# Design review: a minibinder against a Lamiales S-protein homolog

The binder covers a patch of loops on an S-protein homolog from Lamiales, a surface that includes lysine, arginine, tryptophan and phenylalanine side chains.

Target sequence: MKILFLFFLLIPNHVLSFSYEKKKCRWTEKYEVHVVNSLPQNSAMLRLHCASGNDDLGYHDLSVNQDFQWSFCTRFFGTTLFFCHLWWGSKNKEFEVFNTDWQERCGNDICDWAAKSDGIYFNGEKLYDWQDN

Starting binder, a helical chain of 74 residues: NNSGDSPAEQELNEAIKALLLEIMPKLKEIAKALGKNVEGYVDTFMEYIEQADDSDTVAEVTEYATELITAVLQ

A model of the two together, with the target as the first chain:
Amino acid sequence: MKILFLFFLLIPNHVLSFSYEKKKCRWTEKYEVHVVNSLPQNSAMLRLHCASGNDDLGYHDLSVNQDFQWSFCTRFFGTTLFFCHLWWGSKNKEFEVFNTDWQERCGNDICDWAAKSDGIYFNGEKLYDWQDN
Amino acid sequence: NNSGDSPAEQELNEAIKALLLEIMPKLKEIAKALGKNVEGYVDTFMEYIEQADDSDTVAEVTEYATELITAVLQ
């Protein structure tokens, strides 16, 4: 009883995440994008909407430490572009999370984004400030 | 070849590949007439169509065909 209860307390909400089925890319490159809620504990939910020209990934609400991730094959012809719009409280930001033109910035084919109280981070570096609604 | 595709799925895959291989030379001629510089992409893509051997890879090349057709007609 006590040990099982402790295990339940040690599996916090950051275990909950969304992901789409991983693709196998025979001829083009496979990339993975992660968007994680790294806001302070007890922050309002982070809402995100991500899409490309071909795929709308829908709206998702993330609690602190939850992440949303997906993988895709880059286009055979043309540019692959994904963007996300994020909202939390009175703040929002829309930005490119992946673009073939700068895919080399993603280490090991993973583009790692985090939403923090002071802005939007890419692979640990702050790139954007929040905008007020 | 070594996929879990049923015989009916394999027949559909081959029909799709045959259709794509018939269309691509025509698309190449249309692209030349429209001044689009895609000849190398079409040649490479036709090689990929030949390599596709299961439903997953046939779906990939079908998606690429859509990309190329859109690029030529835009």
């Amino acid at each position: 009883m006590k040990i099982l209860f402790l295990f339940f307390l040690l599996i916090p909400n950051h275990v909950l995440s969304f992901s789409y089925e991983k693709k196998k890319c025979r001829w083009t490159e496979k990339y993975e994008v992660h968007v994680v809620n790294s806001l302070p504990q007890n922050s309002a939910m982070l809402r995100l909407h991500c899409a490309s020209g071909n795929d709308d990934l829908g709206y998702h609400d993330l609690s602190v430490n939850q992440d949303f991730q997906w993988s895709f094959c880059t286009r055979f012809f043309g540019t692959t572009l994904f963007f996300c719009h994020l909202w939390w409280g009175s703040k929002n930001k829309e930005f490119e999370v992946f673009n073939t033109d700068w895919q080399e910035r993603c280490g090991n084919d993973i583009c790692d984004w985090a939403a923090k109280s002071d802005g939007i981070y890419f692979n640990g570096e702050k790139l954007y400030d929040w905008q007020d609604n | 070849n070594n996929s879990g595709d049923s015989p009916a799925e394999q027949e559909l895959n081959e029909a799709i590949k045959a259709l794509l291989l018939e269309i691509m030379p025509k698309l190449k001629e249309i692209a030349k007439a429209l001044g689009k510089n895609v000849e190398g992409y079409v040649d490479t893509f036709m090689e990929y169509i030949e390599q596709a051997d299961d439903s997953d890879t046939v779906a990939e090349v079908t998606e690429y065909a859509t990309e190329l057709i859109t690029a030529v007609l835009q």

All structures here are computed, so every effect on binding is a prediction rather than a measurement. Each design makes one replacement in the parent, the best binder up to that point. The starting binder cannot be placed on the target with confidence.

## 1. Q51L

Binder Q51 lies in helix 2, with no contacts that can be assigned. In the Q51L variant, predicted recognition of the target is poorer. Trading the polar amide for leucine leaves the placement uncertain, so no contact explains the loss.

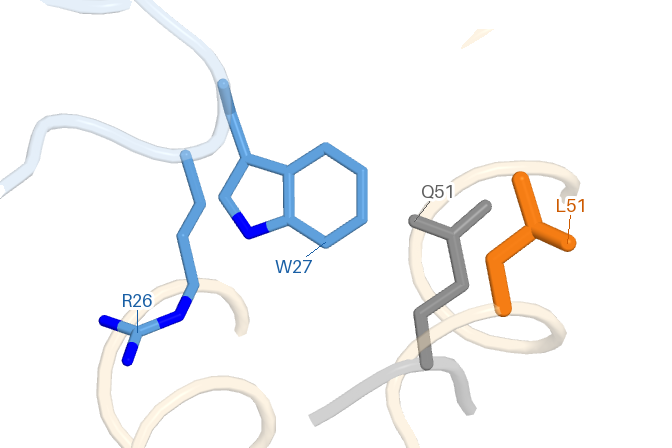
Q51L with target R26 and W27, showing the old side chain in gray, the new one in orange and target residues in blue. Only one of the repeated predictions is pictured each time, with dashes for its possible hydrogen bonds; some don't hold up in repeat predictions, and the text doesn't count them.

## 2. E60A

Binder E60, in helix 3, likewise has no known partners. If the binder undergoes E60A, its complex with the target is expected to form less readily. Alanine removes the charge and most of the side chain, and no reliable binding mode emerges.

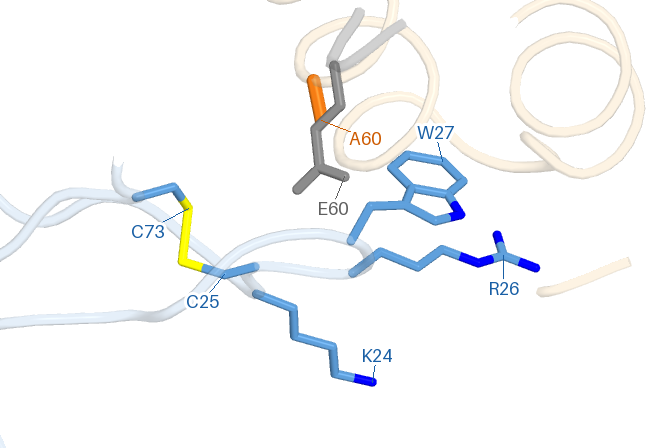
E60A with target K24, C25, R26, W27 and C73.

## 3. Y41F

This replacement removes the hydroxyl from binder Y41 in helix 2, whose contacts are undefined. In terms of predicted binding, Y41F is a step backward from the parent. The pose remains unsettled, leaving the hydroxyl's role unclear.

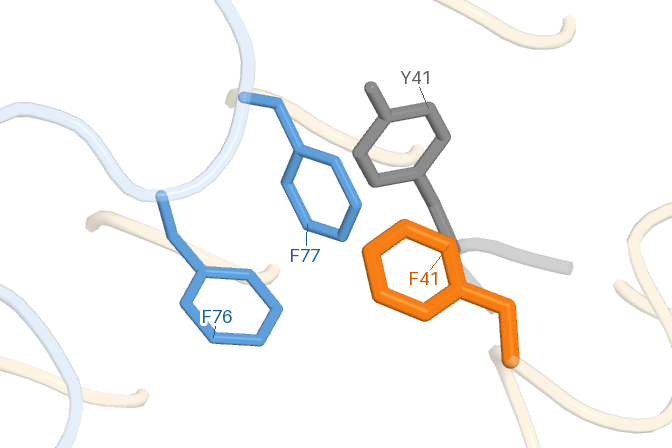
Y41F with target F76 and F77.

## 4. D53Q

Binder D53 sits in the loop between helices 2 and 3, again without assignable contacts. In the D53Q variant, modelled recognition is poorer. The longer, neutral side chain yields no dependable pose from which to read a cause.

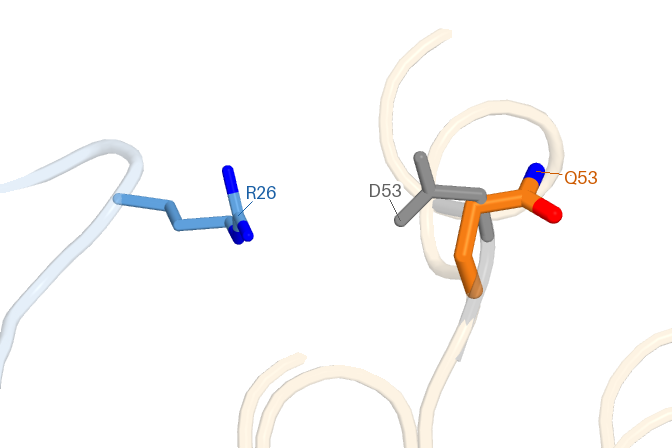
D53Q with target R26.

## 5. E60N

Binder E60, its partners still undefined, becomes a shorter, neutral asparagine. With E60N, the complex is predicted to form less readily. Placement stays uncertain, although the losses with both alanine and asparagine suggest that glutamate's charge or reach matters.

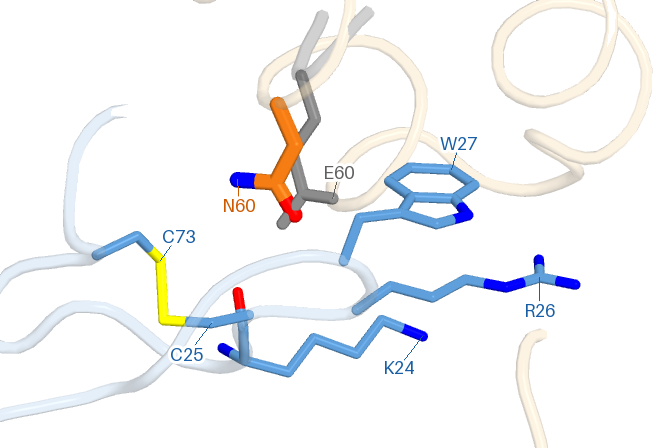
E60N with target K24, C25, R26, W27 and C73.

## 6. T57D

Binder T57, in helix 3 and without established contacts, becomes aspartate. In terms of predicted binding, T57D is a large improvement over the parent. The binder now takes a definite position, with D57 forming salt bridges to target K24 and R26 and resting against W27. A carboxylate probably anchors this basic loop in a way that neutral threonine cannot. T57D is carried forward.

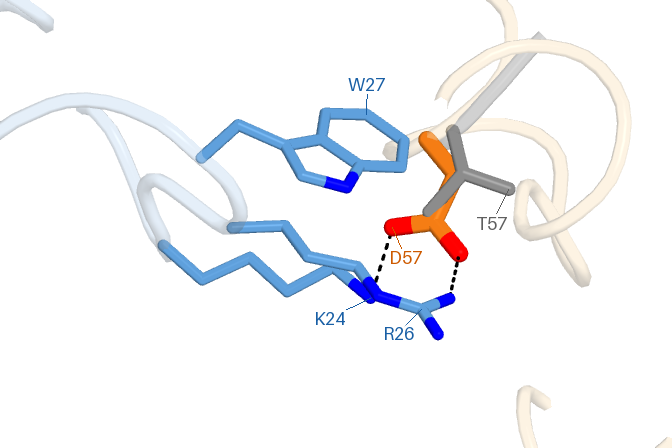
T57D with target K24, R26 and W27.

## 7. Q51E

In the new parent, binder Q51 makes a backbone hydrogen bond to target R26 and a hydrogen bond to W27. In the Q51E variant, predicted recognition is essentially intact. Glutamate keeps these bonds, but binder D54 and D57 lose their salt bridges to target K24, and binder E60 no longer lies against target R26. The added charge near a basic loop may offset those losses. The parent stays.

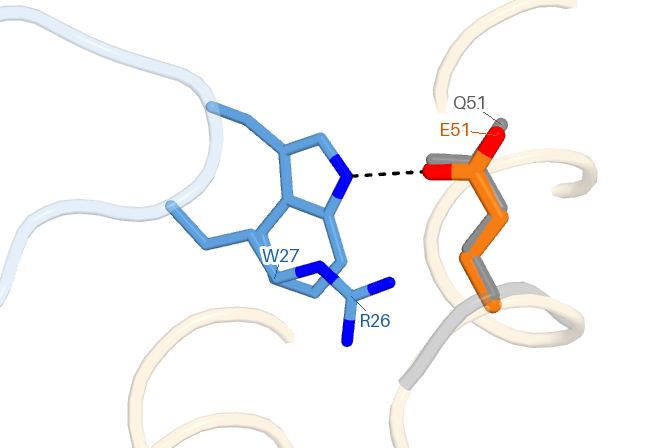
Q51E with target R26 and W27.

## 8. E63G

Binder E63, in helix 3, only grazes target K22. If the binder undergoes E63G, the complex is expected to form less readily. Glycine makes no lasting target contact. Since there is little contact to lose, the cost may come from glycine's tendency to loosen a helix.

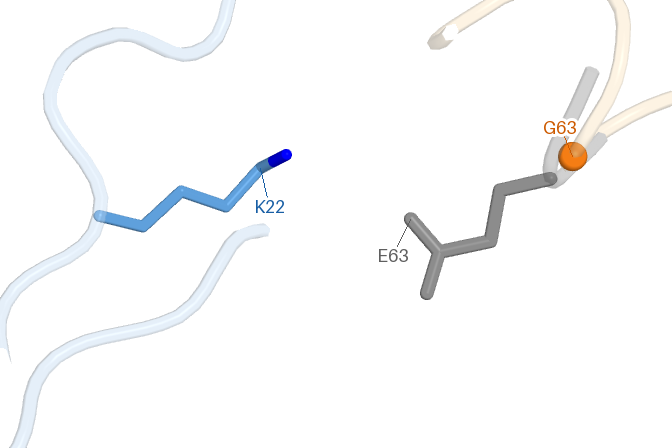
E63G with target K22.

## 9. D54L

Binder loop residue D54 forms a salt bridge with target K24. For predicted binding, D54L is a large step backward. The binder can no longer be placed reliably. Design 7 loses the same bridge at no clear cost, so leucine probably does further harm, perhaps by disturbing the loop or putting a hydrophobic group among charges.

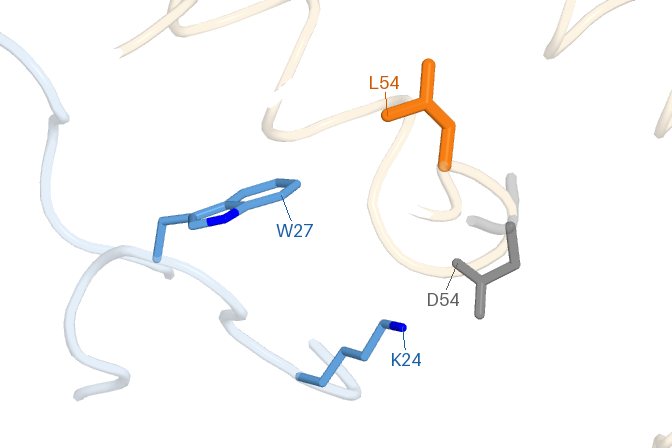
D54L, laid onto the parent's pose, with target K24 and W27.

## 10. L68E

Binder L68, in helix 3, nestles against target F76 and F77. In the L68E variant, computed recognition is poorer. The pose shifts, and E68 touches only target F77. Binder E67 loses its hydrogen bonds to the target backbone at F76 and F77, and binder A71 leaves F77.

New contacts do not compensate: binder F45 meets target F77, while binder E60 and Y64 hydrogen-bond to the target's W27 backbone and T28, respectively. A charge probably sits poorly against the phenyl rings that leucine covers.

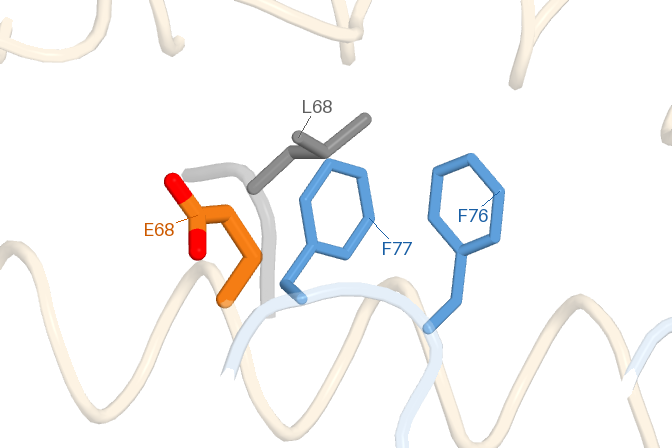
L68E with target F76 and F77.

## 11. D57E

Binder D57 pairs with target K24 and R26 and touches W27. With the longer side chain of D57E, the complex is predicted to form less readily. E57 retains the salt bridges and lies against the same residues. Binder Y64 gains a hydrogen bond to target T28, but binder T44 and E60 lose their packing with target F76 and R26, respectively. The extra methylene may nudge the rest of the interface out of register.

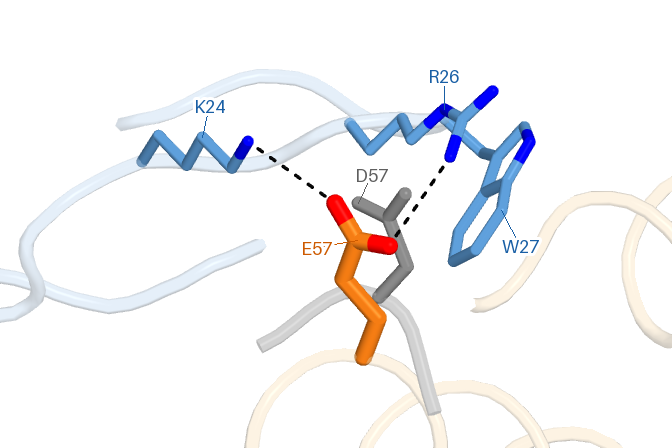
D57E with target K24, R26 and W27.

## 12. E67Q

Binder E67, in helix 3, lies against target R75 and hydrogen-bonds to the backbone of F76 and F77. In terms of predicted binding, E67Q is an improvement over the parent. Glutamine makes the same contacts, so they do not explain the gain. A neutral amide may cost less to withdraw from water, and it can donate hydrogen bonds as well as accept them. E67Q joins T57D in the parent.

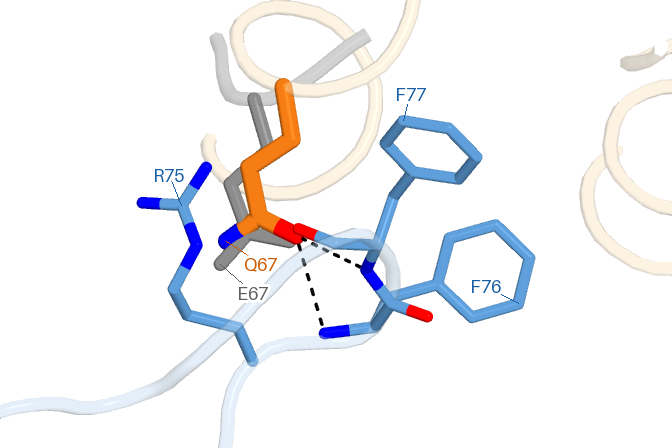
E67Q with target R75, F76 and F77.

## 13. Q51E

In this parent, binder Q51 still makes its backbone hydrogen bond to target R26 and its bond to W27. In the Q51E variant, modelled recognition is again about the same. Glutamate preserves the bonds, suggesting that either similarly shaped polar side chain serves. The parent keeps Q51.

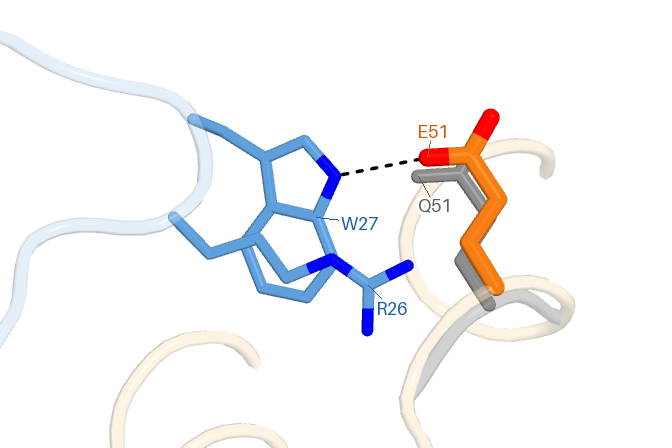
Q51E with target R26 and W27.

## 14. Y41I

Binder Y41 rests against target F76 and F77. If the binder undergoes Y41I, the complex is expected to form less readily. Isoleucine still reaches those rings, but binder V38 loses target F77 and binder T44 loses target F76. A side chain branching close to the backbone may disturb the neighboring fit.

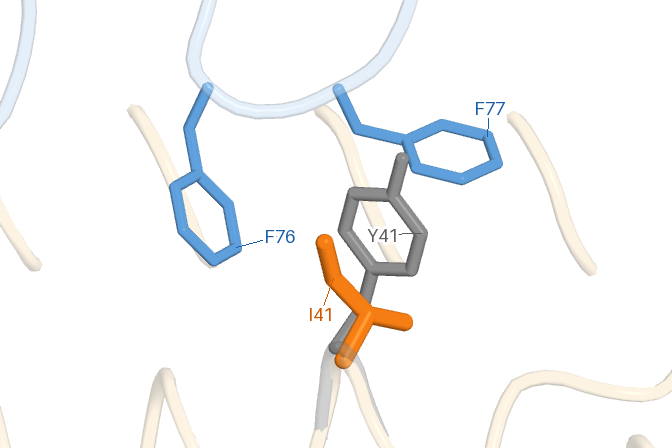
Y41I with target F76 and F77.

## 15. Y41E

The same binder tyrosine, beside target F76 and F77, becomes glutamate. For predicted binding, Y41E is neither a clear gain nor a loss. E41 touches the same rings, and neighboring contacts survive. Aromaticity therefore seems dispensable, although no simple rule accounts for phenylalanine, isoleucine and glutamate together. The parent keeps Y41.

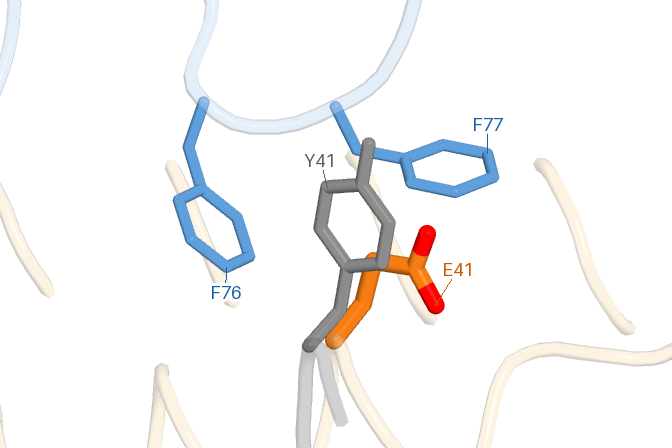
Y41E with target F76 and F77.

## 16. F45L

Binder F45, in helix 2, contacts target F76. In the F45L variant, predicted recognition is better. Leucine touches the same residue, so the contacts alone give no reason. Its smaller hydrophobic side chain may fit more comfortably between the binder's helices and the target ring. F45L is carried forward with T57D and E67Q.

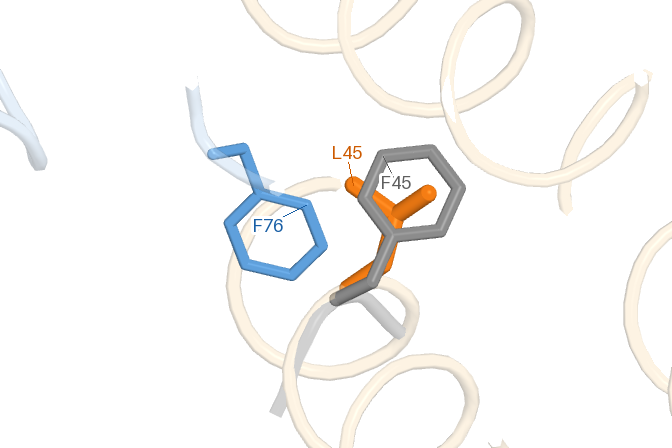
F45L with target F76.

## 17. A52E

Binder A52, in the loop after helix 2, lightly brushes target R26 and W27. With A52E, the complex is predicted to form far less readily. No trustworthy pose remains. Although an acid might seem to suit the nearby arginine, there is probably too little room for glutamate.

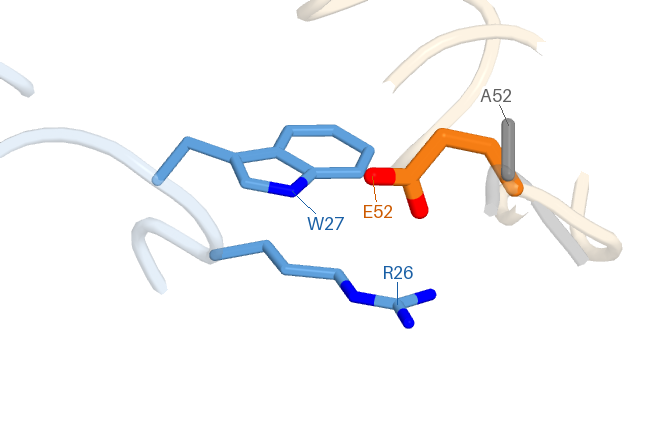
A52E, laid onto the parent's pose, with target R26 and W27.

## 18. D57Q

Binder D57 now lies against target R26 and W27, with a salt bridge to R26. In terms of predicted binding, D57Q is a step backward. Glutamine keeps only the W27 contact, and target R26 also loses its backbone hydrogen bond with binder Q51 and its salt bridge with binder D53. Alongside threonine and glutamate, this suggests that the position needs both negative charge and short reach.

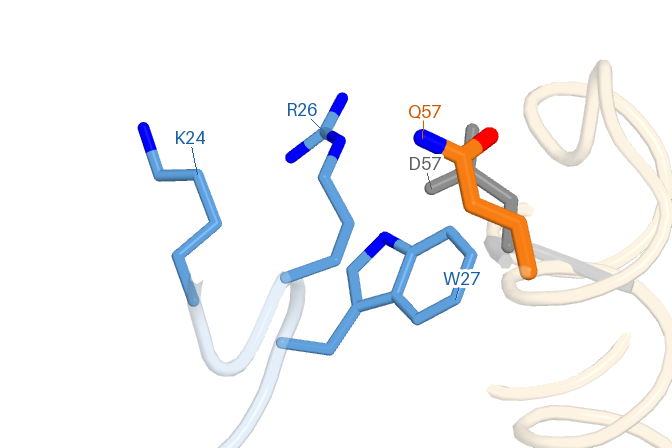
D57Q with target K24, R26 and W27.

## 19. D53P

Binder D53 forms a salt bridge with target R26. In the D53P variant, computed recognition is poorer. Proline touches R26 without pairing with its charge, and the backbone hydrogen bonds linking that arginine to binder Q51 and E60 disappear. Lost charge, shared with D53Q, is a plausible cause, and proline may also distort the loop.

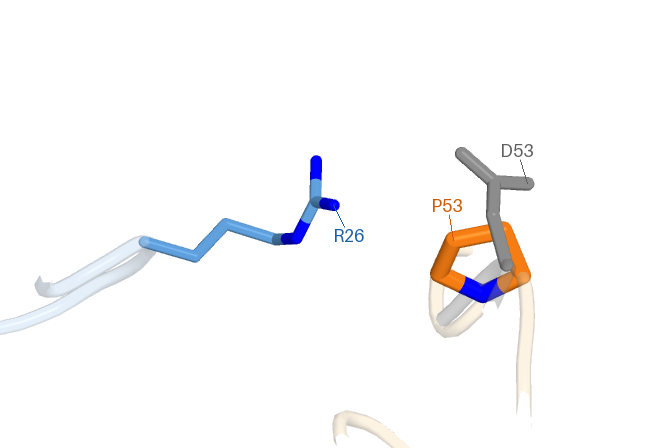
D53P with target R26.

## The best design and what the target wants

Design 16, carrying T57D, E67Q and F45L, ranks best. It is predicted to bind far better than the start, through a confidently modelled interface.

Final sequence: NNSGDSPAEQELNEAIKALLLEIMPKLKEIAKALGKNVEGYVDTLMEYIEQADDSDDVAEVTEYATQLITAVLQ

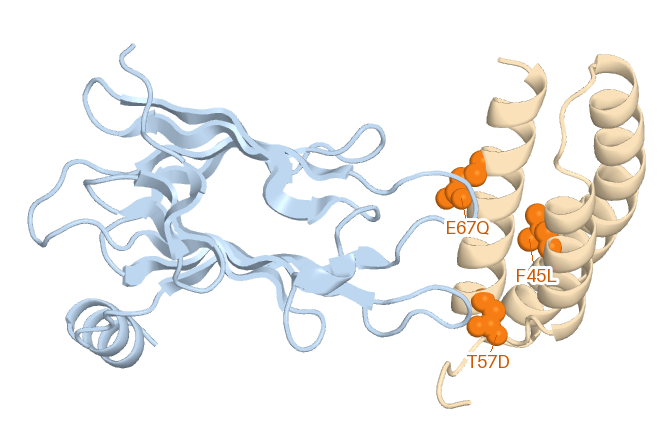
The final complex, with the target pale blue, the binder pale orange and side chains that differ from the start as orange spheres.

Around target R26, the predictions favor aspartates at binder positions 53 and 57, supported by hydrogen bonds from E60 and from glutamine or glutamate at 51. They also favor keeping small A52 and acidic D54 in the binder's loop.

On the aromatic surface, the favored design sets binder Y48, V61 and Y64 against target W27. Binder V38, Y41, T44, L45, Y48, Y64, L68 and A71 cover target F76 and F77. Of these binder positions, only 41, 45 and 68 are varied: the predictions prefer leucine at 45 and 68 and accept tyrosine or glutamate at 41. At binder position 67, they favor a neutral amide bonding to the target backbone.

The predictions argue against lengthening or neutralizing binder D57, removing the acids at 53, 54 or 60, and placing glutamate at 52 or 68. They also disfavor leucine at 51, isoleucine or phenylalanine at 41, and glycine at 63.